User: My target is an ASCH domain-containing protein from unclassified Methanocorpusculaceae, possibly just one domain of it: MSKIILPFSQQMQAAIKDGRKCCTSRTHKKGEAGDIFSIDGQLFRITHIIEMYADSVAKELYGAEGFNSPAGFIGWWTANKGKFDPVQVLQVHFFAAVLPVQSVGFVSAAKV

The starting binder is a nanobody: EVQLVESGGGLVQAGGSLRLSCVASGILSTAYSLAWYRQPPGNERDWVATIVGSITLYADSVKGRFTVSRDNAKNTLYLQMNSLEPEDTATYYCWDNRRNIWGQGTLVTVSS

Modelled complex:
């Protein structure tokens, strides 16, 4: 178990802090299960890393990735990676907040 | 406004089984993460299992004994708990990632 830096755009950081984003797909593994990363002092643990085709991520996980539609995920991917290859194998990093779970007001979240 | 209501908890002997249900008052999306957490007496709330799309993930302590599933027609999330141990005693909560909302919890007591 290691503390790692896992970069996210500002919009994706907000989605993670809100609980709306609970996985991130990368072309390469960025850590291992058990590793911890931080966003604005909040801690998250990678619970699992699995391989999925990019098309499967877009169809099944777009919400967990922080998008409202498969097209939203594909559009973002294309803009940031240059193209979307539906059969590219991605490393999907699932993560969960290291207590407390997100709620209104960080002081009261310690009791959830 | 979506609400989550857990049920199915109770007293069970070690080695026994229970199935928990979490009924949503609104539609549950498969592209967003649904999860079970548990809070043992006097302890913090711990992640147990997640379902998103076709993916199911389990904490190491429950892997092989617990199964998470959903019935989209009934807007219901399930947790099948087998081979229960006294250490599984906790209040179990369901969590909807998209809306960052929790149910009220259902108490599971496993006697030795």
């Amino acid at each position: 178990m290691s503390k790692i830096i896992l970069p996210f755009s500002q919009q994706m950081q907000a989605a993670i802090k809100d609980g709306r984003k609970c996985c991130t797909s990368r072309t390469h593994k960025k850590g291992e299960a058990g590793d911890i990363f931080s966003i604005d002092g909040q801690l998250f643990r990678i619970t699992h890393i699995i391989e999925m085709y990019a098309d499967s991520v877009a169809k099944e996980l777009y919400g967990a990735e922080g998008f409202n539609s498969p097209a939203g995920f594909i559009g973002w991917w294309t803009a940031n990676k240059g193209k979307f290859d539906p059969v590219q194998v991605l490393q999907v990093h699932f993560f969960a907040a290291v207590l407390p779970v997100q709620s209104v007001g960080f002081v009261s979240a310690a009791k959830v | 406004e979506v609400q989550l209501v857990e049920s199915g908890g109770g007293l069970v002997q070690a080695g026994g089984s229970l199935r928990l249900s979490c009924v949503a008052s609104g539609i549950l999306s498969t592209a967003y993460s649904l999860a079970w957490y548990r809070q043992p007496p006097g302890n913090e709330r711990d992640w147990v299992a997640t379902i998103v799309g076709s993916i199911t993930l389990y904490a190491d302590s429950v892997k092989g004994r617990f199964t998470v599933s959903r019935d989209n027609a009934k807007n219901t999330l399930y947790l099948q708990m087998n081979s229960l141990e006294p250490e599984d005693t906790a209040t179990y909560y369901c969590w909807d990632n998209r809306r960052n909302i929790w149910g009220q919890g259902t108490l599971v007591t496993v006697s030795s």

Where does it sit?

Advisor: With each chain numbered sequentially, the binder's CDR1 meets the target's helical stretch Y62 to A64 and loop residue F67. CDR2 touches E60 and L61 and, with framework W47, covers a strand surface including H48, I50, M52 and F94. CDR3 lies against the target's loop at G19 and R20. All structures and effects here are computed, with each effect based on a model's rating of the interface rather than a measurement.

User: Binder Y32 in CDR1 rests on target G63 and hydrogen bonds to the F67 backbone. What does Y32→A do?

Advisor: It gives a predicted loss. Alanine makes no lasting contact, the binder shifts, and neighbouring A31 loses its backbone hydrogen bonds to target G63 and A64. The tyrosine probably steadies this part of CDR1.

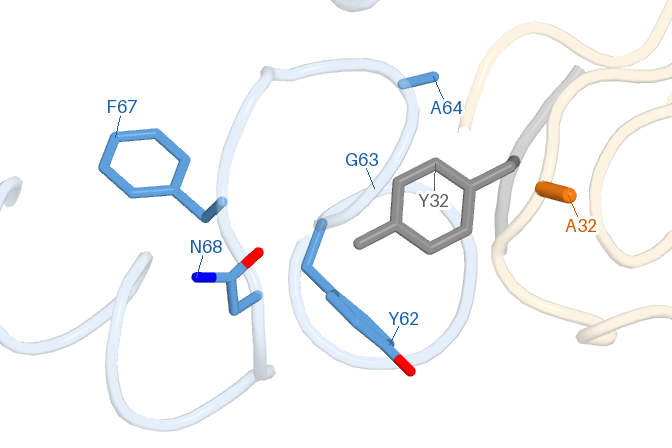
Y32→A near target G63 and F67, with the old side chain gray, the new one orange and target residues blue. Throughout, dashed lines are the polar contacts of just the one model drawn; the text counts only contacts that most of the models share.

User: And Y32→Q, for those same contacts?

Advisor: The predicted effect is negative. Glutamine finds no stable partner and the binder moves, separating its A31 from the G63 backbone and its R45 from target L99. A flexible amide seems a poor replacement for a rigid ring carrying a hydroxyl.

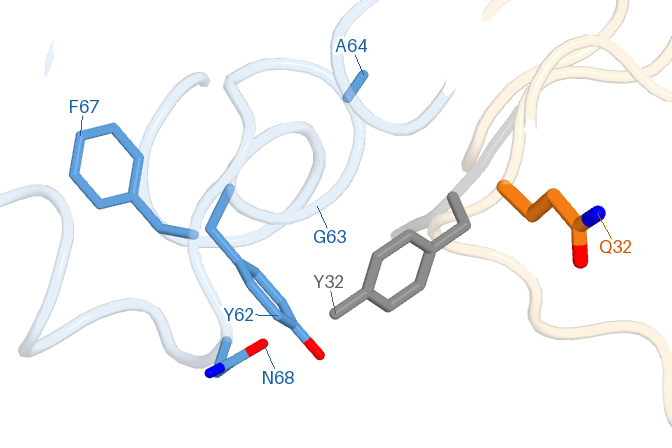
Y32→Q beside target G63 and F67.

User: In CDR3, N97 hydrogen bonds to the backbone of target G19 and R20 and leans on R20. What about N97→H?

Advisor: That design is less likely to bind, by the model. Histidine keeps the G19 bond and presses against G19 and C22, but gives up R20. Its ring may be too bulky so close to the target's loop.

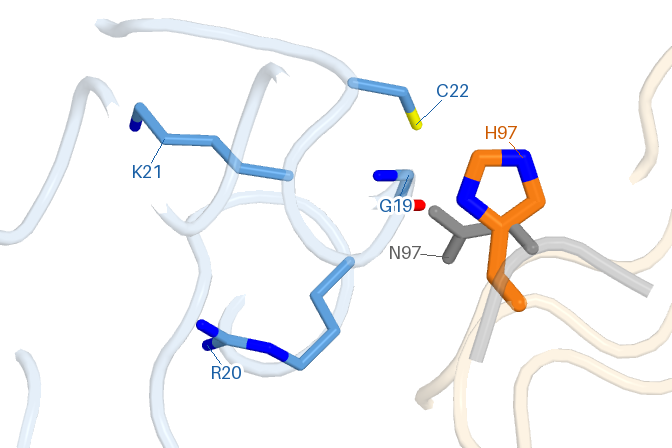
N97→H with target G19, R20 and C22.

User: Binder A31 touches target Y62 and pairs its backbone with G63 and A64, while N100 in CDR3 grazes D18. How does A31→N + N100→D fare?

Advisor: It is a large predicted loss, and the model cannot place the binder reliably. An aspartate near target D18 could bring charge repulsion, but this design cannot separate the two substitutions.

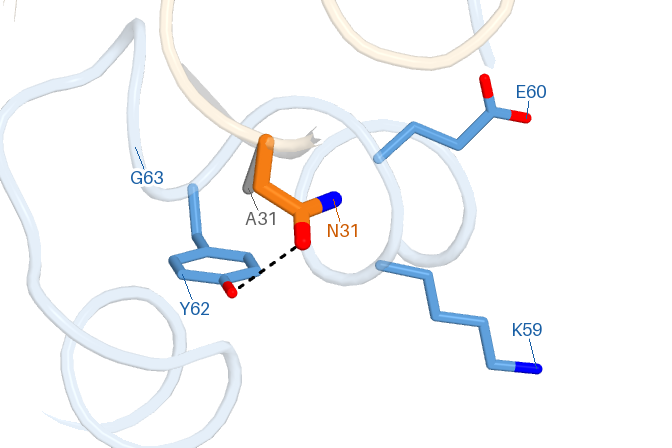
A31→N near target K59, E60, Y62 and G63.

User: What about Y32→L + L57→I? The tyrosine holds target G63 and F67, and L57 in CDR2 lies on H48 and F94.

Advisor: The predicted effect is strongly negative, with no trustworthy arrangement of the complex. Leucine lacks tyrosine's hydroxyl, and isoleucine branches closer to the backbone than leucine does. Either could matter.

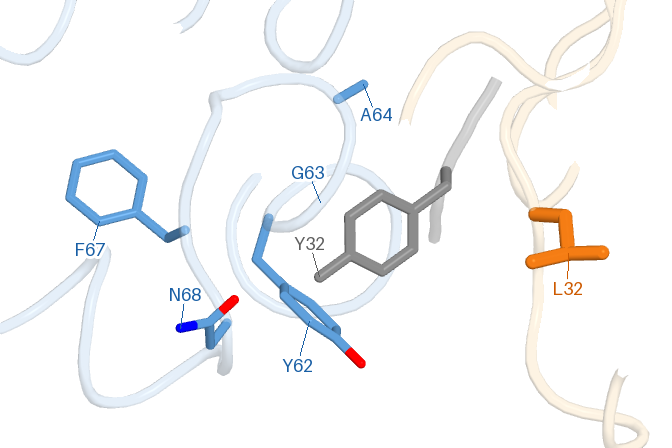
Y32→L overlaid on the earlier pose, near target G63 and F67.

User: Binder G53 in CDR2 only brushes target E60. What if Y32 and its G63 and F67 contacts change alongside it, in Y32→G + G53→A?

Advisor: The model makes this less likely to bind. G32 has no persistent contact. A53 settles against E60, but the binder shifts and its S54 loses a backbone hydrogen bond to E60. The missing tyrosine could be enough to explain the result.

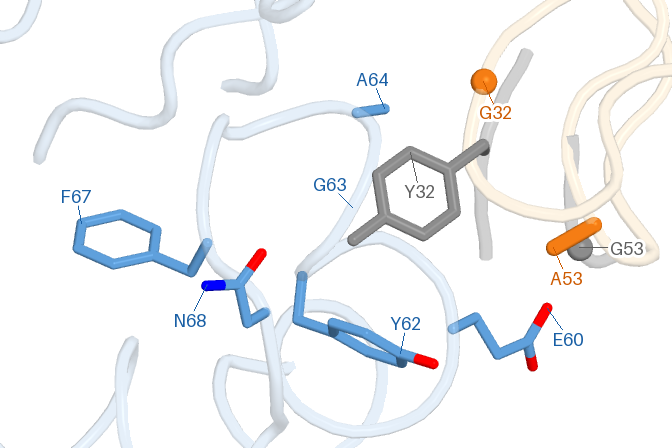
Y32→G + G53→A with target E60, G63 and F67.

User: Y58 in CDR2 hardly reaches target H48. What happens with Y58→P?

Advisor: A predicted loss follows. Position 58 gains a backbone hydrogen bond to H48, yet the binder moves, pulling its R45 off target L99 and its W95 off G19. Proline's constrained backbone may favor a local fit at the expense of distant contacts.

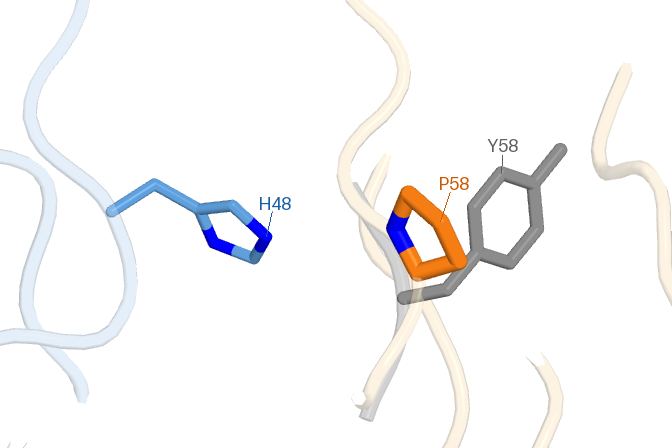
Y58→P beside target H48.

User: Binder V52 in CDR2 sits against target L61, and Y32 against G63 and F67. What does Y32→L + V52→W do?

Advisor: It is far less likely to bind, by the model, which finds no dependable placement. Tryptophan may crowd L61, though the tyrosine is also gone, so the cause is unresolved.

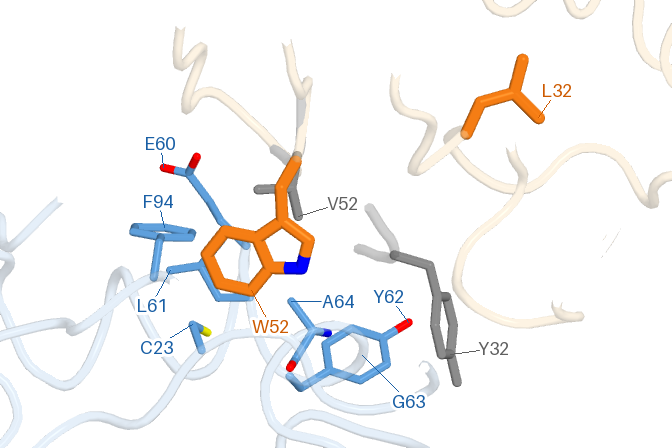
Y32→L + V52→W overlaid on the earlier pose, near target L61, G63 and F94.

User: And A31→V, where the alanine touches target Y62 and bonds to the G63 and A64 backbone?

Advisor: The predicted effect is negative. Valine keeps the Y62 contact and the A64 bond, but the G63 bond disappears as the binder shifts. Branching next to the backbone may disturb this close pairing.

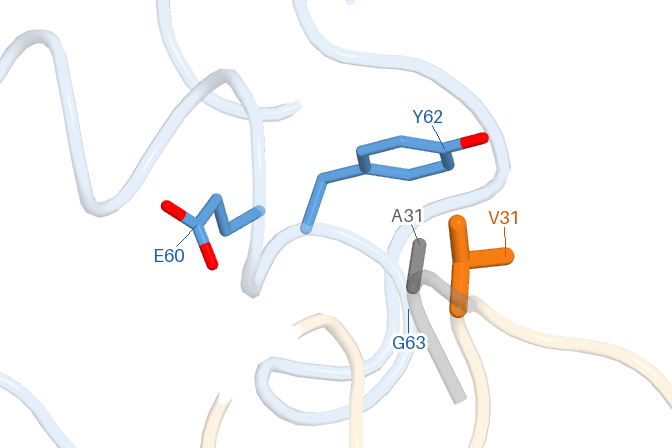
A31→V near target Y62 and G63.

User: Binder T30 in CDR1 skims target E60, and N97 bonds to the G19 and R20 backbone. How about T30→S + N97→T?

Advisor: This is a predicted gain, and it becomes the current lead. S30 still skims E60, while T97 only brushes D18, G19 and R20. The binder shifts and its R45 leaves target L99. The contacts do not explain the gain, and this design alone cannot credit either substitution.

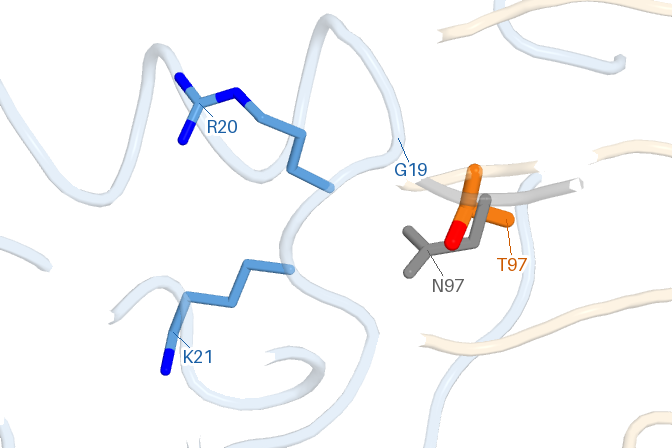
N97→T with target G19 and R20.

User: On that lead, binder N100 grazes target D18. What does N100→Q do?

Advisor: It brings a large predicted loss. Glutamine lies against D18 and hydrogen bonds to its backbone, and binder Y58 gains a backbone bond to H48, but W95 comes off target G19. The longer side chain may unseat CDR3 despite the added bonds.

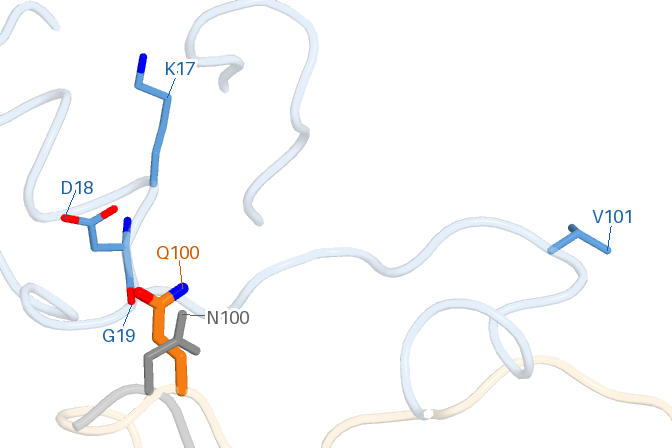
N100→Q near target D18 and G19.

User: R98 in CDR3 has only a faint contact with target R20. What about R98→G?

Advisor: That is less likely to bind, by the model. Glycine stays marginal at R20. Binder Y37, E44 and R45 pick up target A97, V101 and L99 respectively, but Y32 loses its bond to F67. A more flexible CDR3 may let the binder settle differently.

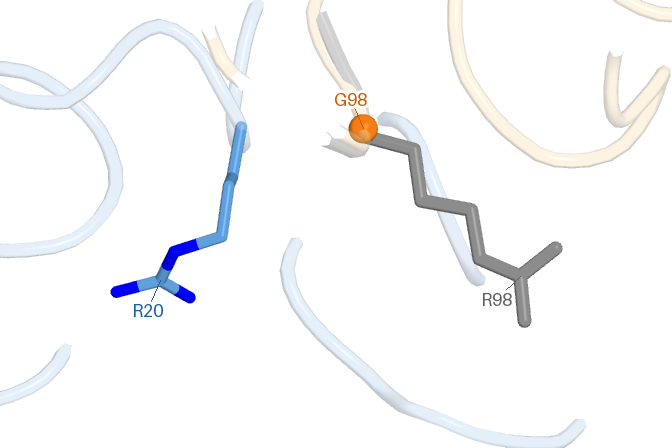
R98→G beside target R20.

User: What of G53→A + N100→Q, where the old residues lightly touch target E60 and D18?

Advisor: The predicted effect is strongly negative. A53 meets E60, while Q100 covers D18 and G19 and bonds to the K17 backbone. The binder shifts, bringing its V52 onto F94 and T97 onto G19, but breaking hydrogen bonds from A31 to G63, Y32 to F67 and S54 to E60. Glutamine is already costly alone, so alanine's share is unclear.

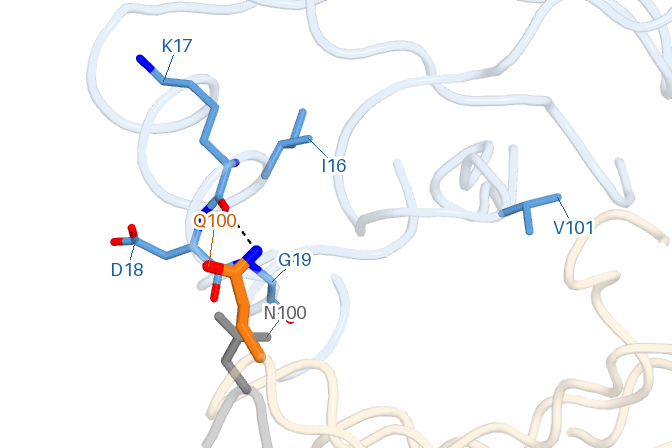
N100→Q with target K17, D18 and G19.

User: Binder S33 in CDR1 just reaches target C22, and V52 rests on L61. How does S33→Y + V52→T do?

Advisor: The model rates it much less likely to bind. Y33 lies against C22 and A64 and bonds to the G19 backbone, while T52 stays on L61. The binder moves and its Y32 loses the F67 bond. The new ring may act as a wedge, or threonine may be too polar for L61.

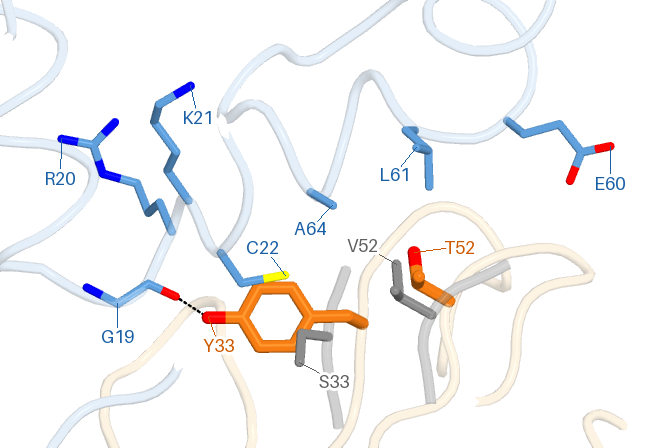
S33→Y + V52→T near target G19, C22, L61 and A64.

User: The lead's T97 brushes target D18, G19 and R20. What does T97→N do, with S30 kept?

Advisor: It gives a predicted loss, although asparagine regains a hydrogen bond to the G19 backbone. This isolates position 97 and suggests that threonine contributes to the earlier gain. A compact shape may matter more here than that bond.

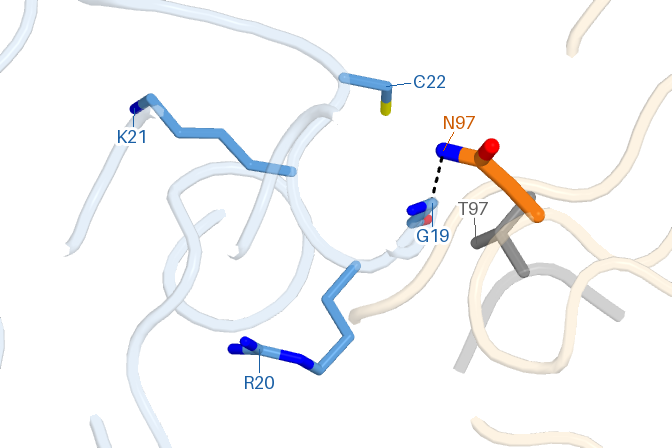
T97→N with target G19 and R20.

User: In the current lead, Y32 lies on target Y62 and G63 and bonds to F67. And Y32→R?

Advisor: The predicted loss is large. Arginine merely grazes target R20, and in the shifted complex binder A31 loses both backbone bonds and W95 leaves G19. New contacts from binder V52 to F94 and R98 to R20 do not compensate. Again, the tyrosine appears to hold CDR1 in place.

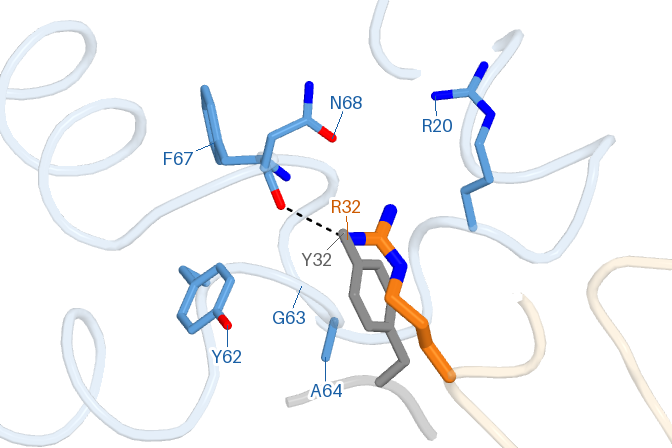
Y32→R near target R20, Y62, G63 and F67.

User: Binder L57 covers target H48 and F94, and N100 grazes D18. What about L57→F + N100→K?

Advisor: By the model, this is far less likely to bind. F57 adds target I50 and K100 forms a salt bridge with D18. However, binder I55 trades F94 for L61, and the bonds from A31 to G63 and Y32 to F67 break. Either larger side chain could be displacing its neighbours.

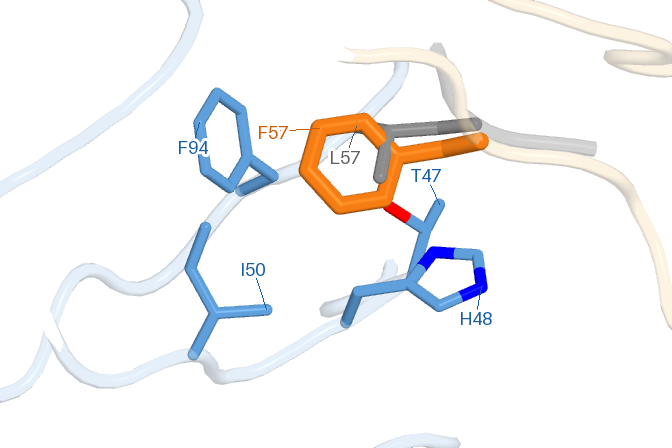
L57→F against target H48, I50 and F94.

User: What does A31→N do by itself on the current lead? The alanine touches target Y62 and pairs with G63 and A64.

Advisor: The predicted effect is positive, and this becomes the current lead. Asparagine keeps those contacts and adds hydrogen bonds to Y62 and to the backbone of K59 and E60. Its amide seems to fit the helix's available polar groups without upsetting the backbone pairing. That casts suspicion on N100→D in the earlier pair, though the background there also differs.

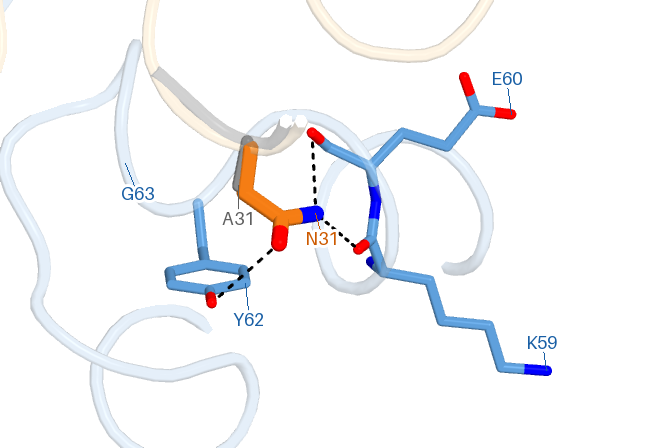
A31→N with target K59, E60, Y62 and G63.

User: Binder S33 now rests on target C22, and G53 brushes E60. What about S33→M + G53→A?

Advisor: It is a large predicted loss. M33 reaches F94 instead of C22, and A53 only skims E60 and L61. The binder shifts, and its N31 loses hydrogen bonds to K59, E60 and G63. Added bulk at either position may pry CDR1 away from the helix.

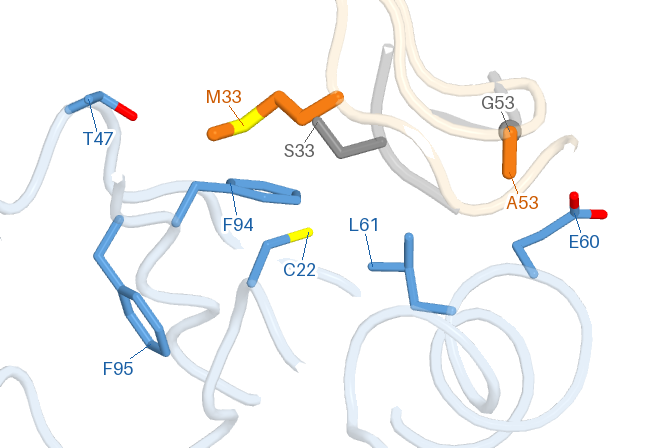
S33→M + G53→A near target C22, E60, L61 and F94.

User: Which design comes out best overall?

Advisor: The one carrying T30→S + A31→N + N97→T. It is far more likely to bind than the start, by the model, and its interface is confidently predicted: EVQLVESGGGLVQAGGSLRLSCVASGILSSNYSLAWYRQPPGNERDWVATIVGSITLYADSVKGRFTVSRDNAKNTLYLQMNSLEPEDTATYYCWDTRRNIWGQGTLVTVSS

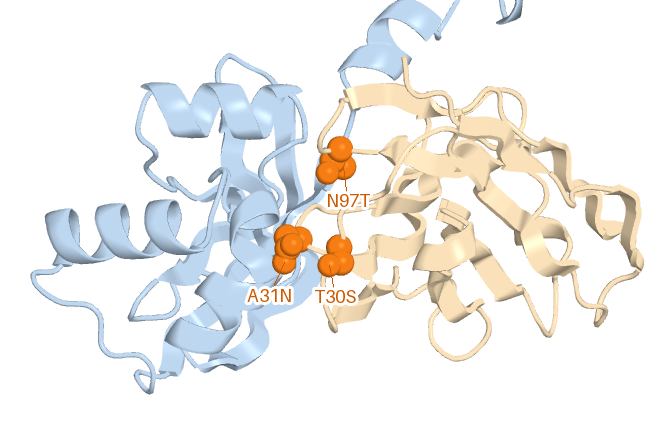
The whole final complex, with the target pale blue, the binder pale orange and the side chains changed from the start as orange spheres.

User: So what does this target want from a binder?

Advisor: The predictions favor a CDR1 held closely against the target's helix. Binder position 31 does best with asparagine, bonding to K59, E60 and Y62 while its backbone pairs with G63 and A64. Position 32 favors tyrosine, with its ring on G63 and a hydrogen bond to F67; every design replacing it fares worse.

The modelled interface also rests on hydrophobic side chains: binder V52 on target L61, I55 on I50, M52 and F94, L57 on H48 and F94, and W47 on T47, H48 and A96. Binder S54 supplies hydrogen bonds to E60. At target D18 and G19, the favored CDR3 keeps W95, a compact threonine at 97 and asparagine at 100.

The predictions argue against valine at binder position 31, proline at 58, histidine at 97, glycine at 98 and glutamine at 100. They also lean toward keeping S33 and G53 small, though those change only in pairs. A new hydrogen bond or salt bridge is no assurance of a predicted gain, especially when CDR1 loses its hold on target G63 or F67.